# Mutating a minibinder against a Streptomyces DUF2945 protein

A surface rich in arginine is a difficult partner: its long, flexible, charged side chains are well solvated, so a binder must replace the water it displaces with suitably placed polar groups. The site on the DUF2945 domain-containing protein from Streptomyces zaomyceticus poses this problem. Its strands and loops mix arginines with histidines, serines, threonines and a few small nonpolar residues.

Target sequence: MARKGDLGKGDEVSWKSHGQNVSGKIKKKITDRSRAAGRTVDASREEPQYEVESDRTGRSAVHKPGALRKRGKTS

Starting binder, a helical minibinder of 86 residues: GAAAASKRPVEEMTRSELGDELDGLYNYLQENEPLVSPARSRRIKRLLEATENQYKFSIAEARRYLRKFRKLAAEVEAELAAKKAQ

Computed backbone of the complex, before any changes:
Amino acid sequence: MARKGDLGKGDEVSWKSHGQNVSGKIKKKITDRSRAAGRTVDASREEPQYEVESDRTGRSAVHKPGALRKRGKTS
Amino acid sequence: GAAAASKRPVEEMTRSELGDELDGLYNYLQENEPLVSPARSRRIKRLLEATENQYKFSIAEARRYLRKFRKLAAEVEAELAAKKAQ
Repeated sequence: MARKGDLGKGDEVSWKSHGQNVSGKIKKKITDRSRAAGRTVDASREEPQYEVESDRTGRSAVHKPGALRKRGKTS
Repeated sequence: GAAAASKRPVEEMTRSELGDELDGLYNYLQENEPLVSPARSRRIKRLLEATENQYKFSIAEARRYLRKFRKLAAEVEAELAAKKAQ
């Protein structure tokens, strides 16, 4: 059943940031309150979040899974 | 359409909505901090430091910081647009 885990460490992803499309990769999955991307992220197993790194700037961000789109390796 | 009039007053937002927008703008400012003027970069860094534990904010604090985030994000957007036009 289940196998939604389409998102994992190293996956290439894209997201929107204030109308700006940004691409990068997943650094880790966050399932508990912890530090990431310069701040405390209050995630849980029921509502996990992902730390990502921008390809353009090298800066980290944190997003909920619904905000990330996995990129294909083609084209 | 009504895009220019659609920004909701912070007083009408739930704590969850405030936190979601704060998180989004945090990401935006953090990503663009190296691309803006030094003065604006410094203000971004200061604001990010002040909000690293936003989950602890009262609704009043979340409203106050969201106003600051919105203002600075608008300034950043304008600066980047001006640079793109040159």

All structures and binding effects here are computed, and none has been tested experimentally.

The binder's first helix supplies most of the starting contacts, including salt bridges from Asp20, Asp23 and Glu33 to target Lys64, Arg39 and Arg59, respectively. Binder Glu52, Asn53 and Tyr55 form another patch around target Thr40. Each design is made from, and compared with, the best design so far.

## A3E

A3E leaves the binder with about the same predicted affinity. Ala3, in the N-terminal loop, has no persistent contact, and glutamate only grazes target His18 and Gly19, probably too lightly to matter. The starting design is retained.

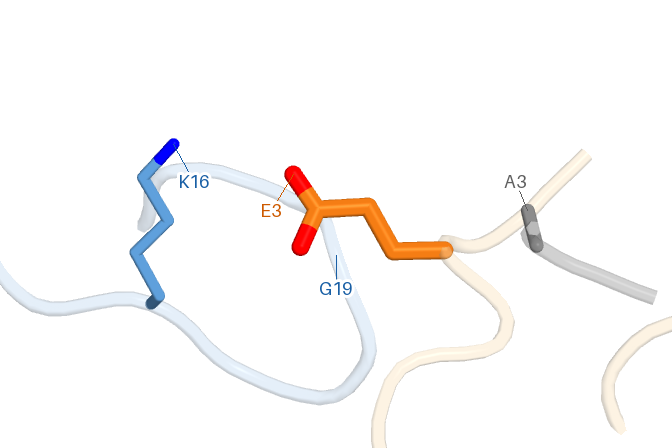
A3E near target Lys16 and Gly19, with the old binder superposed on the new pose, the old side chain gray, the new one orange and target residues blue. Each close-up shows one of several predicted models, with close polar atoms joined by dashes; the discussion ignores those that don't recur across predictions.

## E31D

Introducing E31D decreases predicted affinity. In the first helix, Glu31 only brushes target Val22, Ser54, Thr57 and Arg59, whereas aspartate hydrogen bonds to Ser54 and Thr57 and pairs with Arg56. These gains do not explain the decline, although aspartate's lower helix propensity may contribute. Glu31 stays.

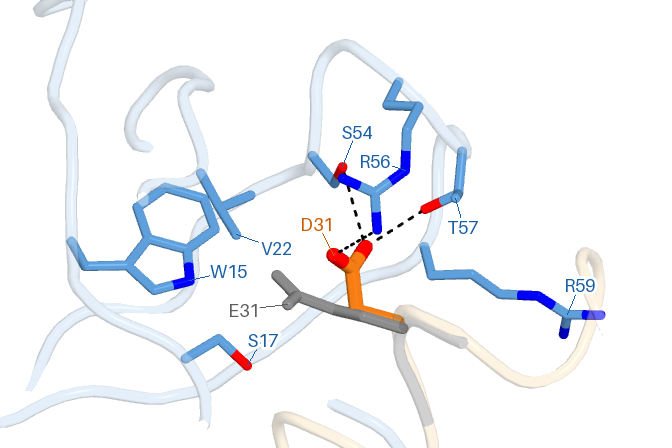
E31D with target Ser54, Arg56, Thr57 and neighboring residues.

## A3E and D23N

Here A3E and D23N are examined together. Modeled binding is enhanced, and both mutations are carried forward.

In the first helix, Asn23 trades the aspartate's salt bridge with target Arg39 for hydrogen bonds to Arg39 and the backbone of target Val62. An amide can donate as well as accept, which suits a position between an arginine and exposed backbone. Binder Tyr26 loses its bond to the target Gly38 backbone. Since Glu3 makes no lasting contact and was neutral alone, D23N is the likely source of the gain.

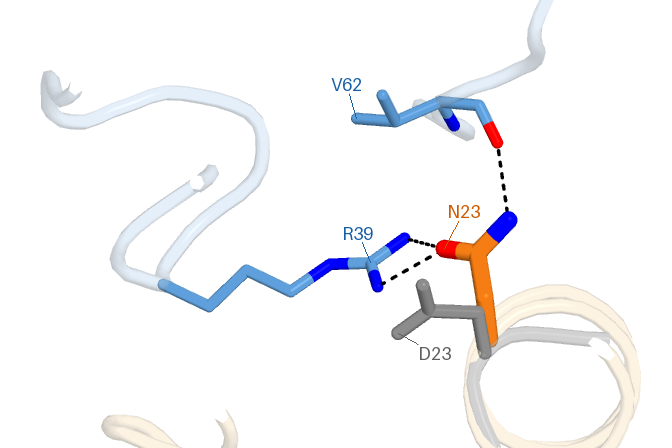
D23N with target Arg39 and Val62.

## Q30I

Q30I yields a weaker binder in the model. Gln30, in the first helix, hydrogen bonds to the backbone of target Ala37. Isoleucine cannot, although it packs against target Arg59 and keeps the main-chain bond to it. That packing and new bonds from binder Tyr26 and Asn27 apparently fail to replace the polar side chain, so Gln30 is kept.

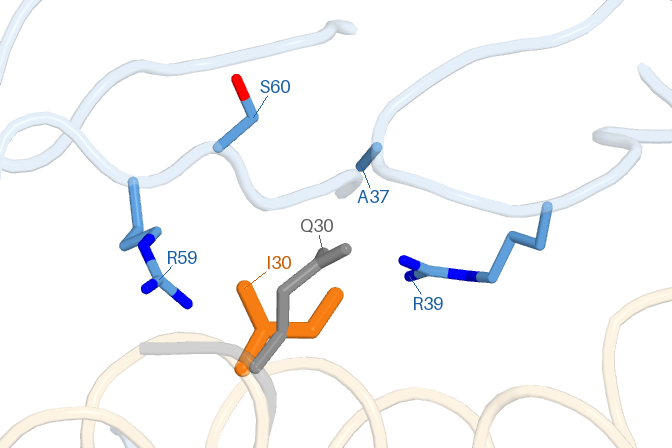
Q30I with target Ala37, Arg39, Arg59 and Ser60.

## Y28L and Y55D

Introducing Y28L and Y55D sharply decreases predicted affinity, and neither is adopted. Leu28, in the first helix, still lies against target His18 but loses the tyrosine's contact with Ser17. In the loop after the second helix, Tyr55 rests on target Arg33, Thr40 and Asp42. Aspartate gains a salt bridge with Arg33 but brings a like charge close to Asp42. Repulsion and lost aromatic surface are both plausible causes, and the two mutations cannot be separated.

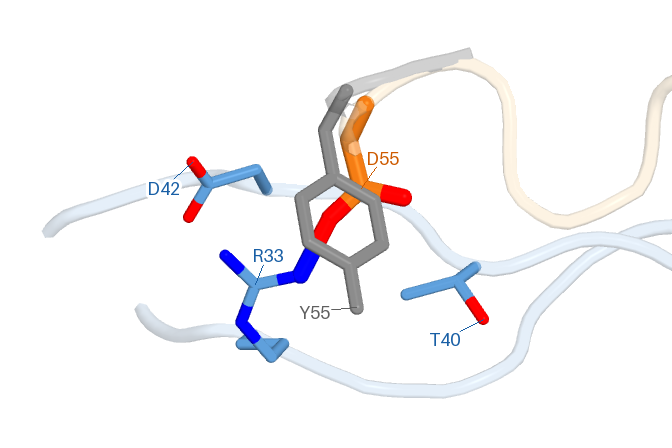
Y55D with target Arg33, Thr40 and Asp42.

## E77R

With E77R, computed binding is diminished. Glu77, in the third helix, hydrogen bonds to target His18 and packs against it. Arginine keeps the packing but bonds to the histidine's backbone instead. A carboxylate may be the better partner for the imidazole, particularly on so basic a surface. Glu77 remains.

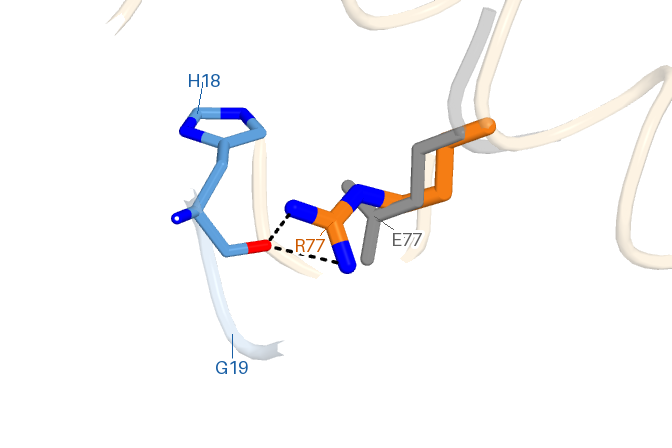
E77R with target His18 and Gly19.

## E33L and E77D

E33L with E77D leaves a much weaker predicted binder, and the pair is discarded. Leucine in the first helix gives up the Glu33 salt bridge to target Arg59 and finds no replacement. Binder Gln30 also loses its main-chain bond to that arginine. The shorter Asp77 still hydrogen bonds to target His18 but no longer packs against it. Either mutation could account for the drop.

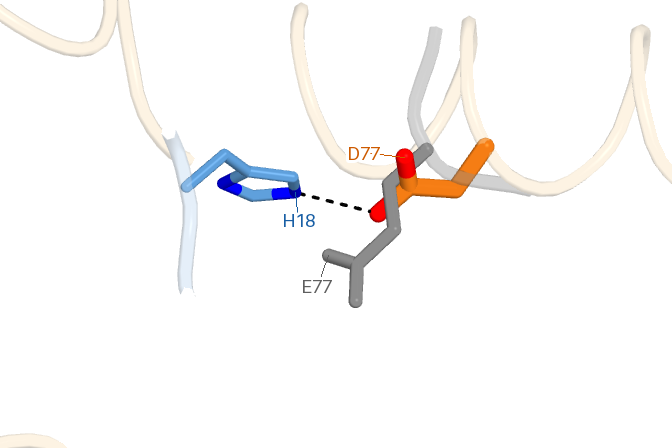
E77D with target His18.

## N23L and E52D

Introducing N23L and E52D greatly decreases modeled affinity, so neither is kept. Leu23 cannot form the asparagine's hydrogen bonds to target Arg39 and Val62, and binder Asn27 loses its own bond to Arg39. At the end of the second helix, Asp52 preserves the glutamate's contacts with target Arg39 and Thr40 and adds a salt bridge to Arg35. The contacts point toward the disrupted network around position 23, although neither mutation is tested alone.

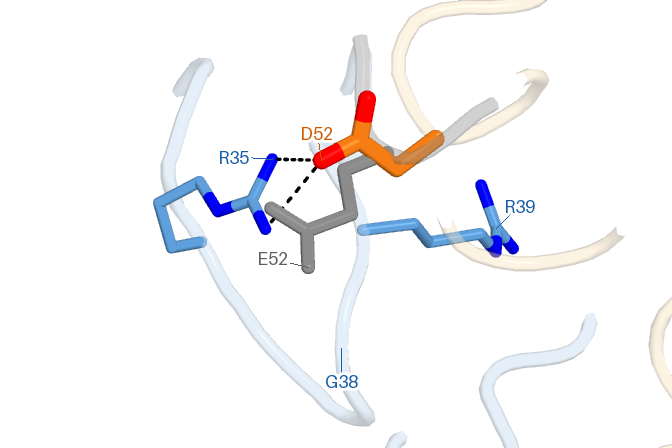
E52D with target Arg35, Gly38 and Arg39.

## N23Q and K84L

Here N23Q is combined with K84L. Predicted binding is diminished. Gln23 retains the bonds to target Arg39 and Val62, adds packing on Arg39 and reaches target Gln49. Position 84, in the third helix, has no sustained target contact as either residue. The contacts leave the decline unexplained; the more flexible amide or the loss of a surface lysine could be responsible. Both mutations are dropped.

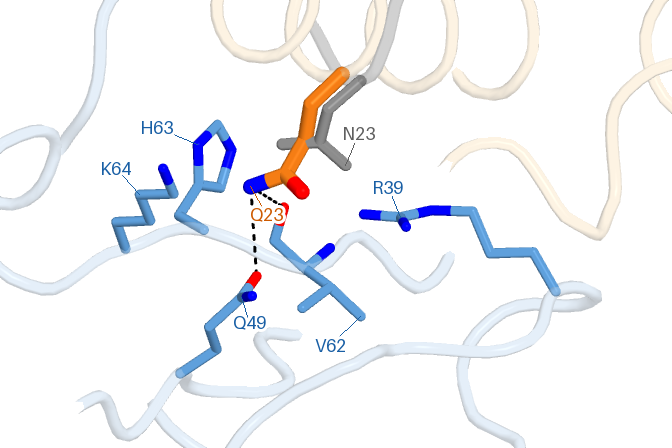
N23Q with target Arg39, Gln49 and Val62 through Lys64.

## Y26D

Y26D produces a stronger predicted binder and is carried forward. Tyr26, in the first helix, packs against target Arg39. Aspartate keeps that contact and adds a salt bridge, so charge pairing probably serves this position better than an aromatic ring. Target Arg39 now has an acidic partner alongside the binder's Asn23 and Asn27 amides.

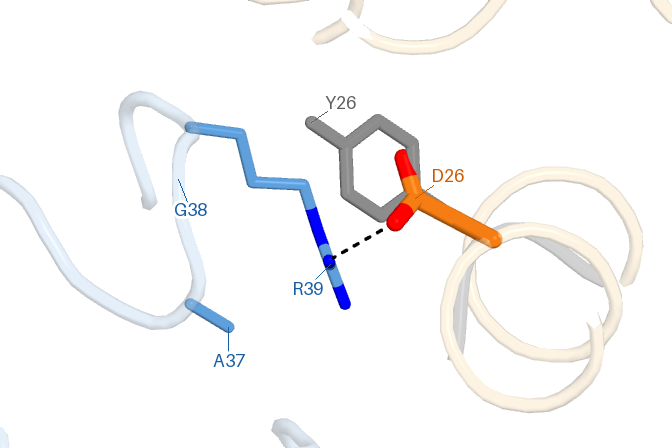
Y26D with target Ala37, Gly38 and Arg39.

## R40T

Introducing R40T leaves predicted affinity essentially unchanged. Neither side chain at this second-helix position engages the target consistently. Binder Glu31 and Leu35 gain contacts with target Thr57, without evident benefit, and the best design so far keeps Arg40.

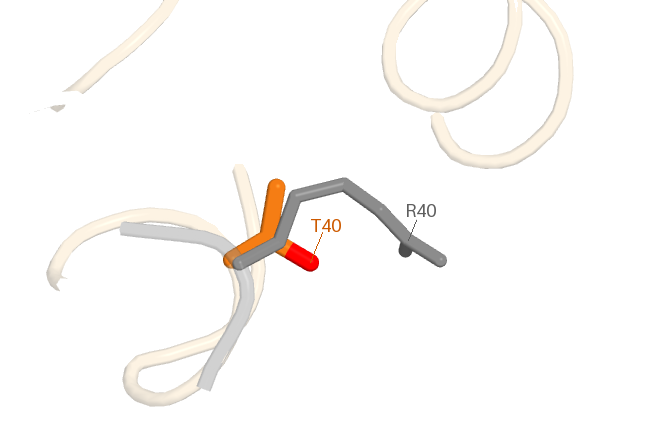
R40T, with no target residue near enough to be drawn.

## Q30N and E31D

Here Q30N and E31D are examined together. Computed binding is largely unaffected, and neither is adopted. Asn30 exchanges the bond to the target Ala37 backbone for bonds to target Arg59 and the Ser60 backbone, remaining a polar partner. Glu31 by now engages target Ser54, Arg56 and Thr57, and aspartate reproduces those contacts. Either Q30N or the changed background could explain why the earlier penalty of E31D is not seen.

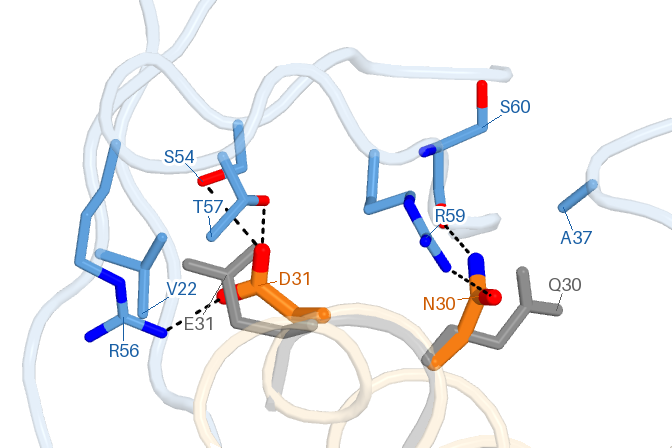
Q30N and E31D with target Ala37, Ser54, Arg56, Thr57, Arg59 and Ser60.

## G24H and E31D

G24H with E31D leaves a far weaker binder in the prediction, and both are rejected. The complex cannot be modeled reliably, so its contacts are unknown. Gly24, in the first helix, has no regular target contact, but histidine adds considerable bulk there. Because E31D was tolerated alongside Q30N, suspicion falls on G24H.

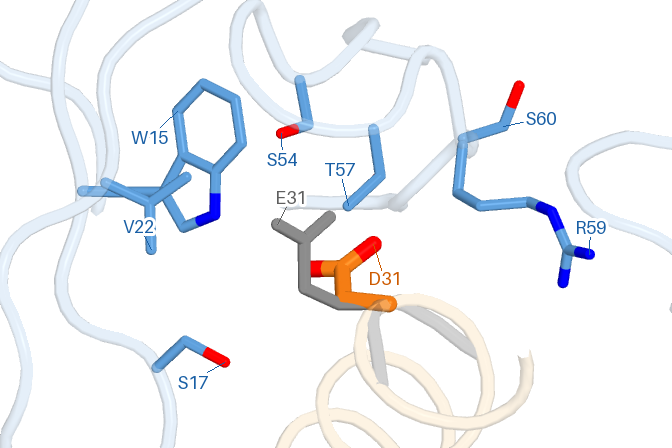
E31D in the variant superposed on the earlier pose, near target Ser17, Val22, Ser54, Thr57 and Arg59.

## G1D and E33S

Introducing G1D and E33S markedly decreases predicted affinity, with no dependable binding arrangement emerging. Gly1 lies at the N-terminus without a stable contact, whereas Glu33 pairs with target Arg59, a salt bridge that serine cannot make. Its loss is the likelier cause and agrees with the design containing E33L, but neither design isolates it. The pair is set aside.

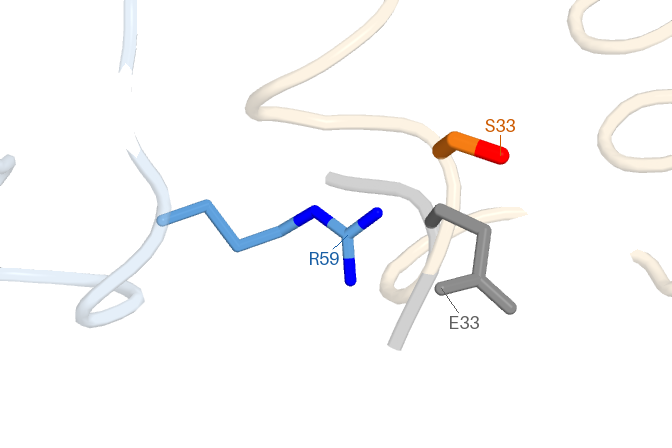
E33S with target Arg59.

## G24H

Here G24H is examined alone. Modeled binding is severely diminished, and the binder's placement is again uncertain. This mutation is therefore sufficient for a loss like that seen together with E31D. Gly24 is retained: it probably lets the first helix approach the target near His18, where a ring would crowd the interface.

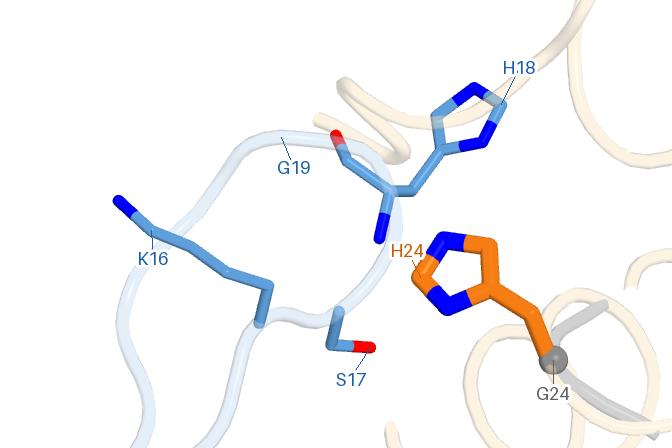
G24H in the variant superposed on the earlier pose, beside target Lys16 through Gly19.

## D20Y

D20Y gives a much weaker predicted binder, with no trustworthy model of the complex. Asp20, in the first helix, forms a salt bridge with target Lys64. Tyrosine removes the charge and adds bulk, either of which might unseat the helix. Asp20 stays.

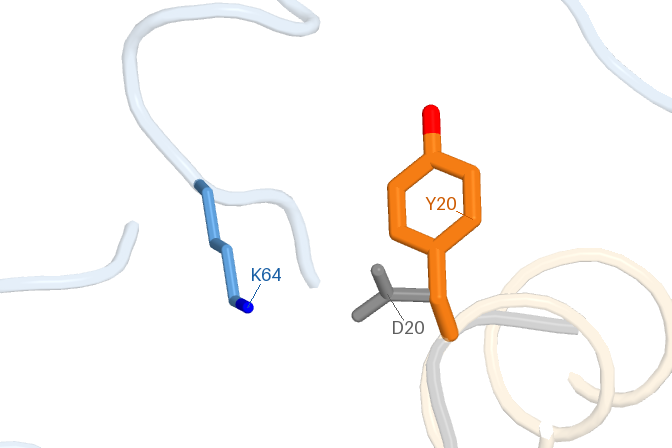
D20Y in the variant superposed on the earlier pose, beside target Lys64.

## Y55H

Introducing Y55H decreases computed affinity, and Tyr55 is kept. Histidine still packs against target Arg33 and Thr40 but loses the contact with Asp42. Together with the design containing Y55D, this suggests that the loop position benefits from a ring large enough to span the patch.

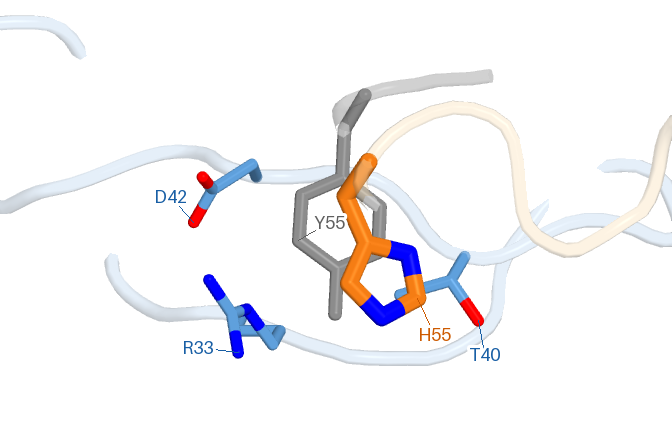
Y55H with target Arg33, Thr40 and Asp42.

## E77S

With E77S, predicted binding is greatly diminished, and the binder cannot be placed with confidence. Serine is uncharged and probably too short to reproduce the Glu77 hydrogen bond to target His18. The designs with arginine and aspartate here also fared worse, suggesting that both reach and negative charge matter. Glu77 is retained.

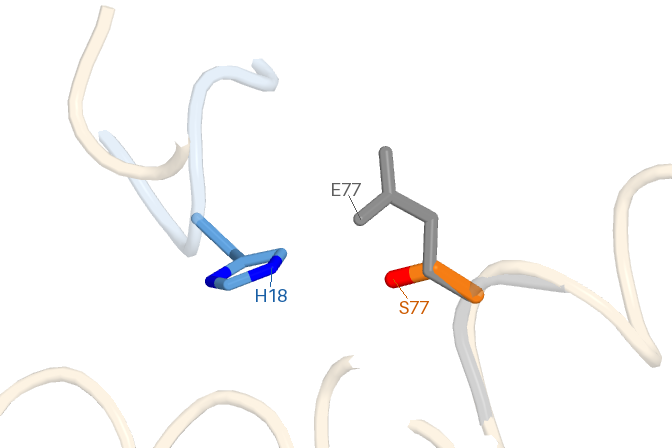
E77S in the variant superposed on the earlier pose, beside target His18.

## The resulting design

The best design overall carries A3E, D23N and Y26D. It is predicted to bind far better than the starting design, and its interface is modeled with confidence.

Final sequence: GAEAASKRPVEEMTRSELGDELNGLDNYLQENEPLVSPARSRRIKRLLEATENQYKFSIAEARRYLRKFRKLAAEVEAELAAKKAQ

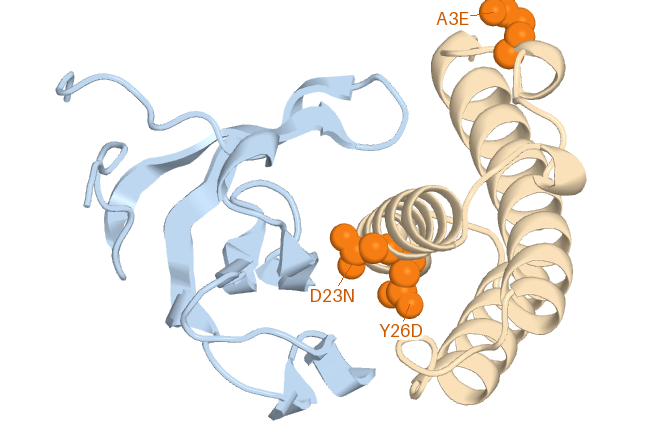
The whole final complex, with the target pale blue, the binder pale orange and side chains that differ from the start as orange spheres.

## What the predictions favor

The predictions favor a first helix that matches the target's basic residues with well-placed polar groups. Around target Arg39 and Val62, this means amides at binder positions 23 and 27 and aspartate at 26. Binder Asp20, Glu31, Glu33 and Glu52 pair with target Lys64, Arg56, Arg59 and Arg35, respectively, while position 30 suits an amide that can reach target backbone.

Target His18 is met by binder Glu77, with packing from Leu25 and Tyr28, and the target patch of Arg33, Thr40 and Asp42 favors tyrosine at binder position 55. Binder positions 3 and 40 tolerate the changes tried.

The models disfavor bulk at binder position 24, nonpolar replacements for the hydrogen-bonding and acidic residues of the first helix and, less certainly, an acid beside target Asp42. Added salt bridges do not reliably improve predicted binding: side-chain length and hydrogen-bond geometry appear to matter alongside charge.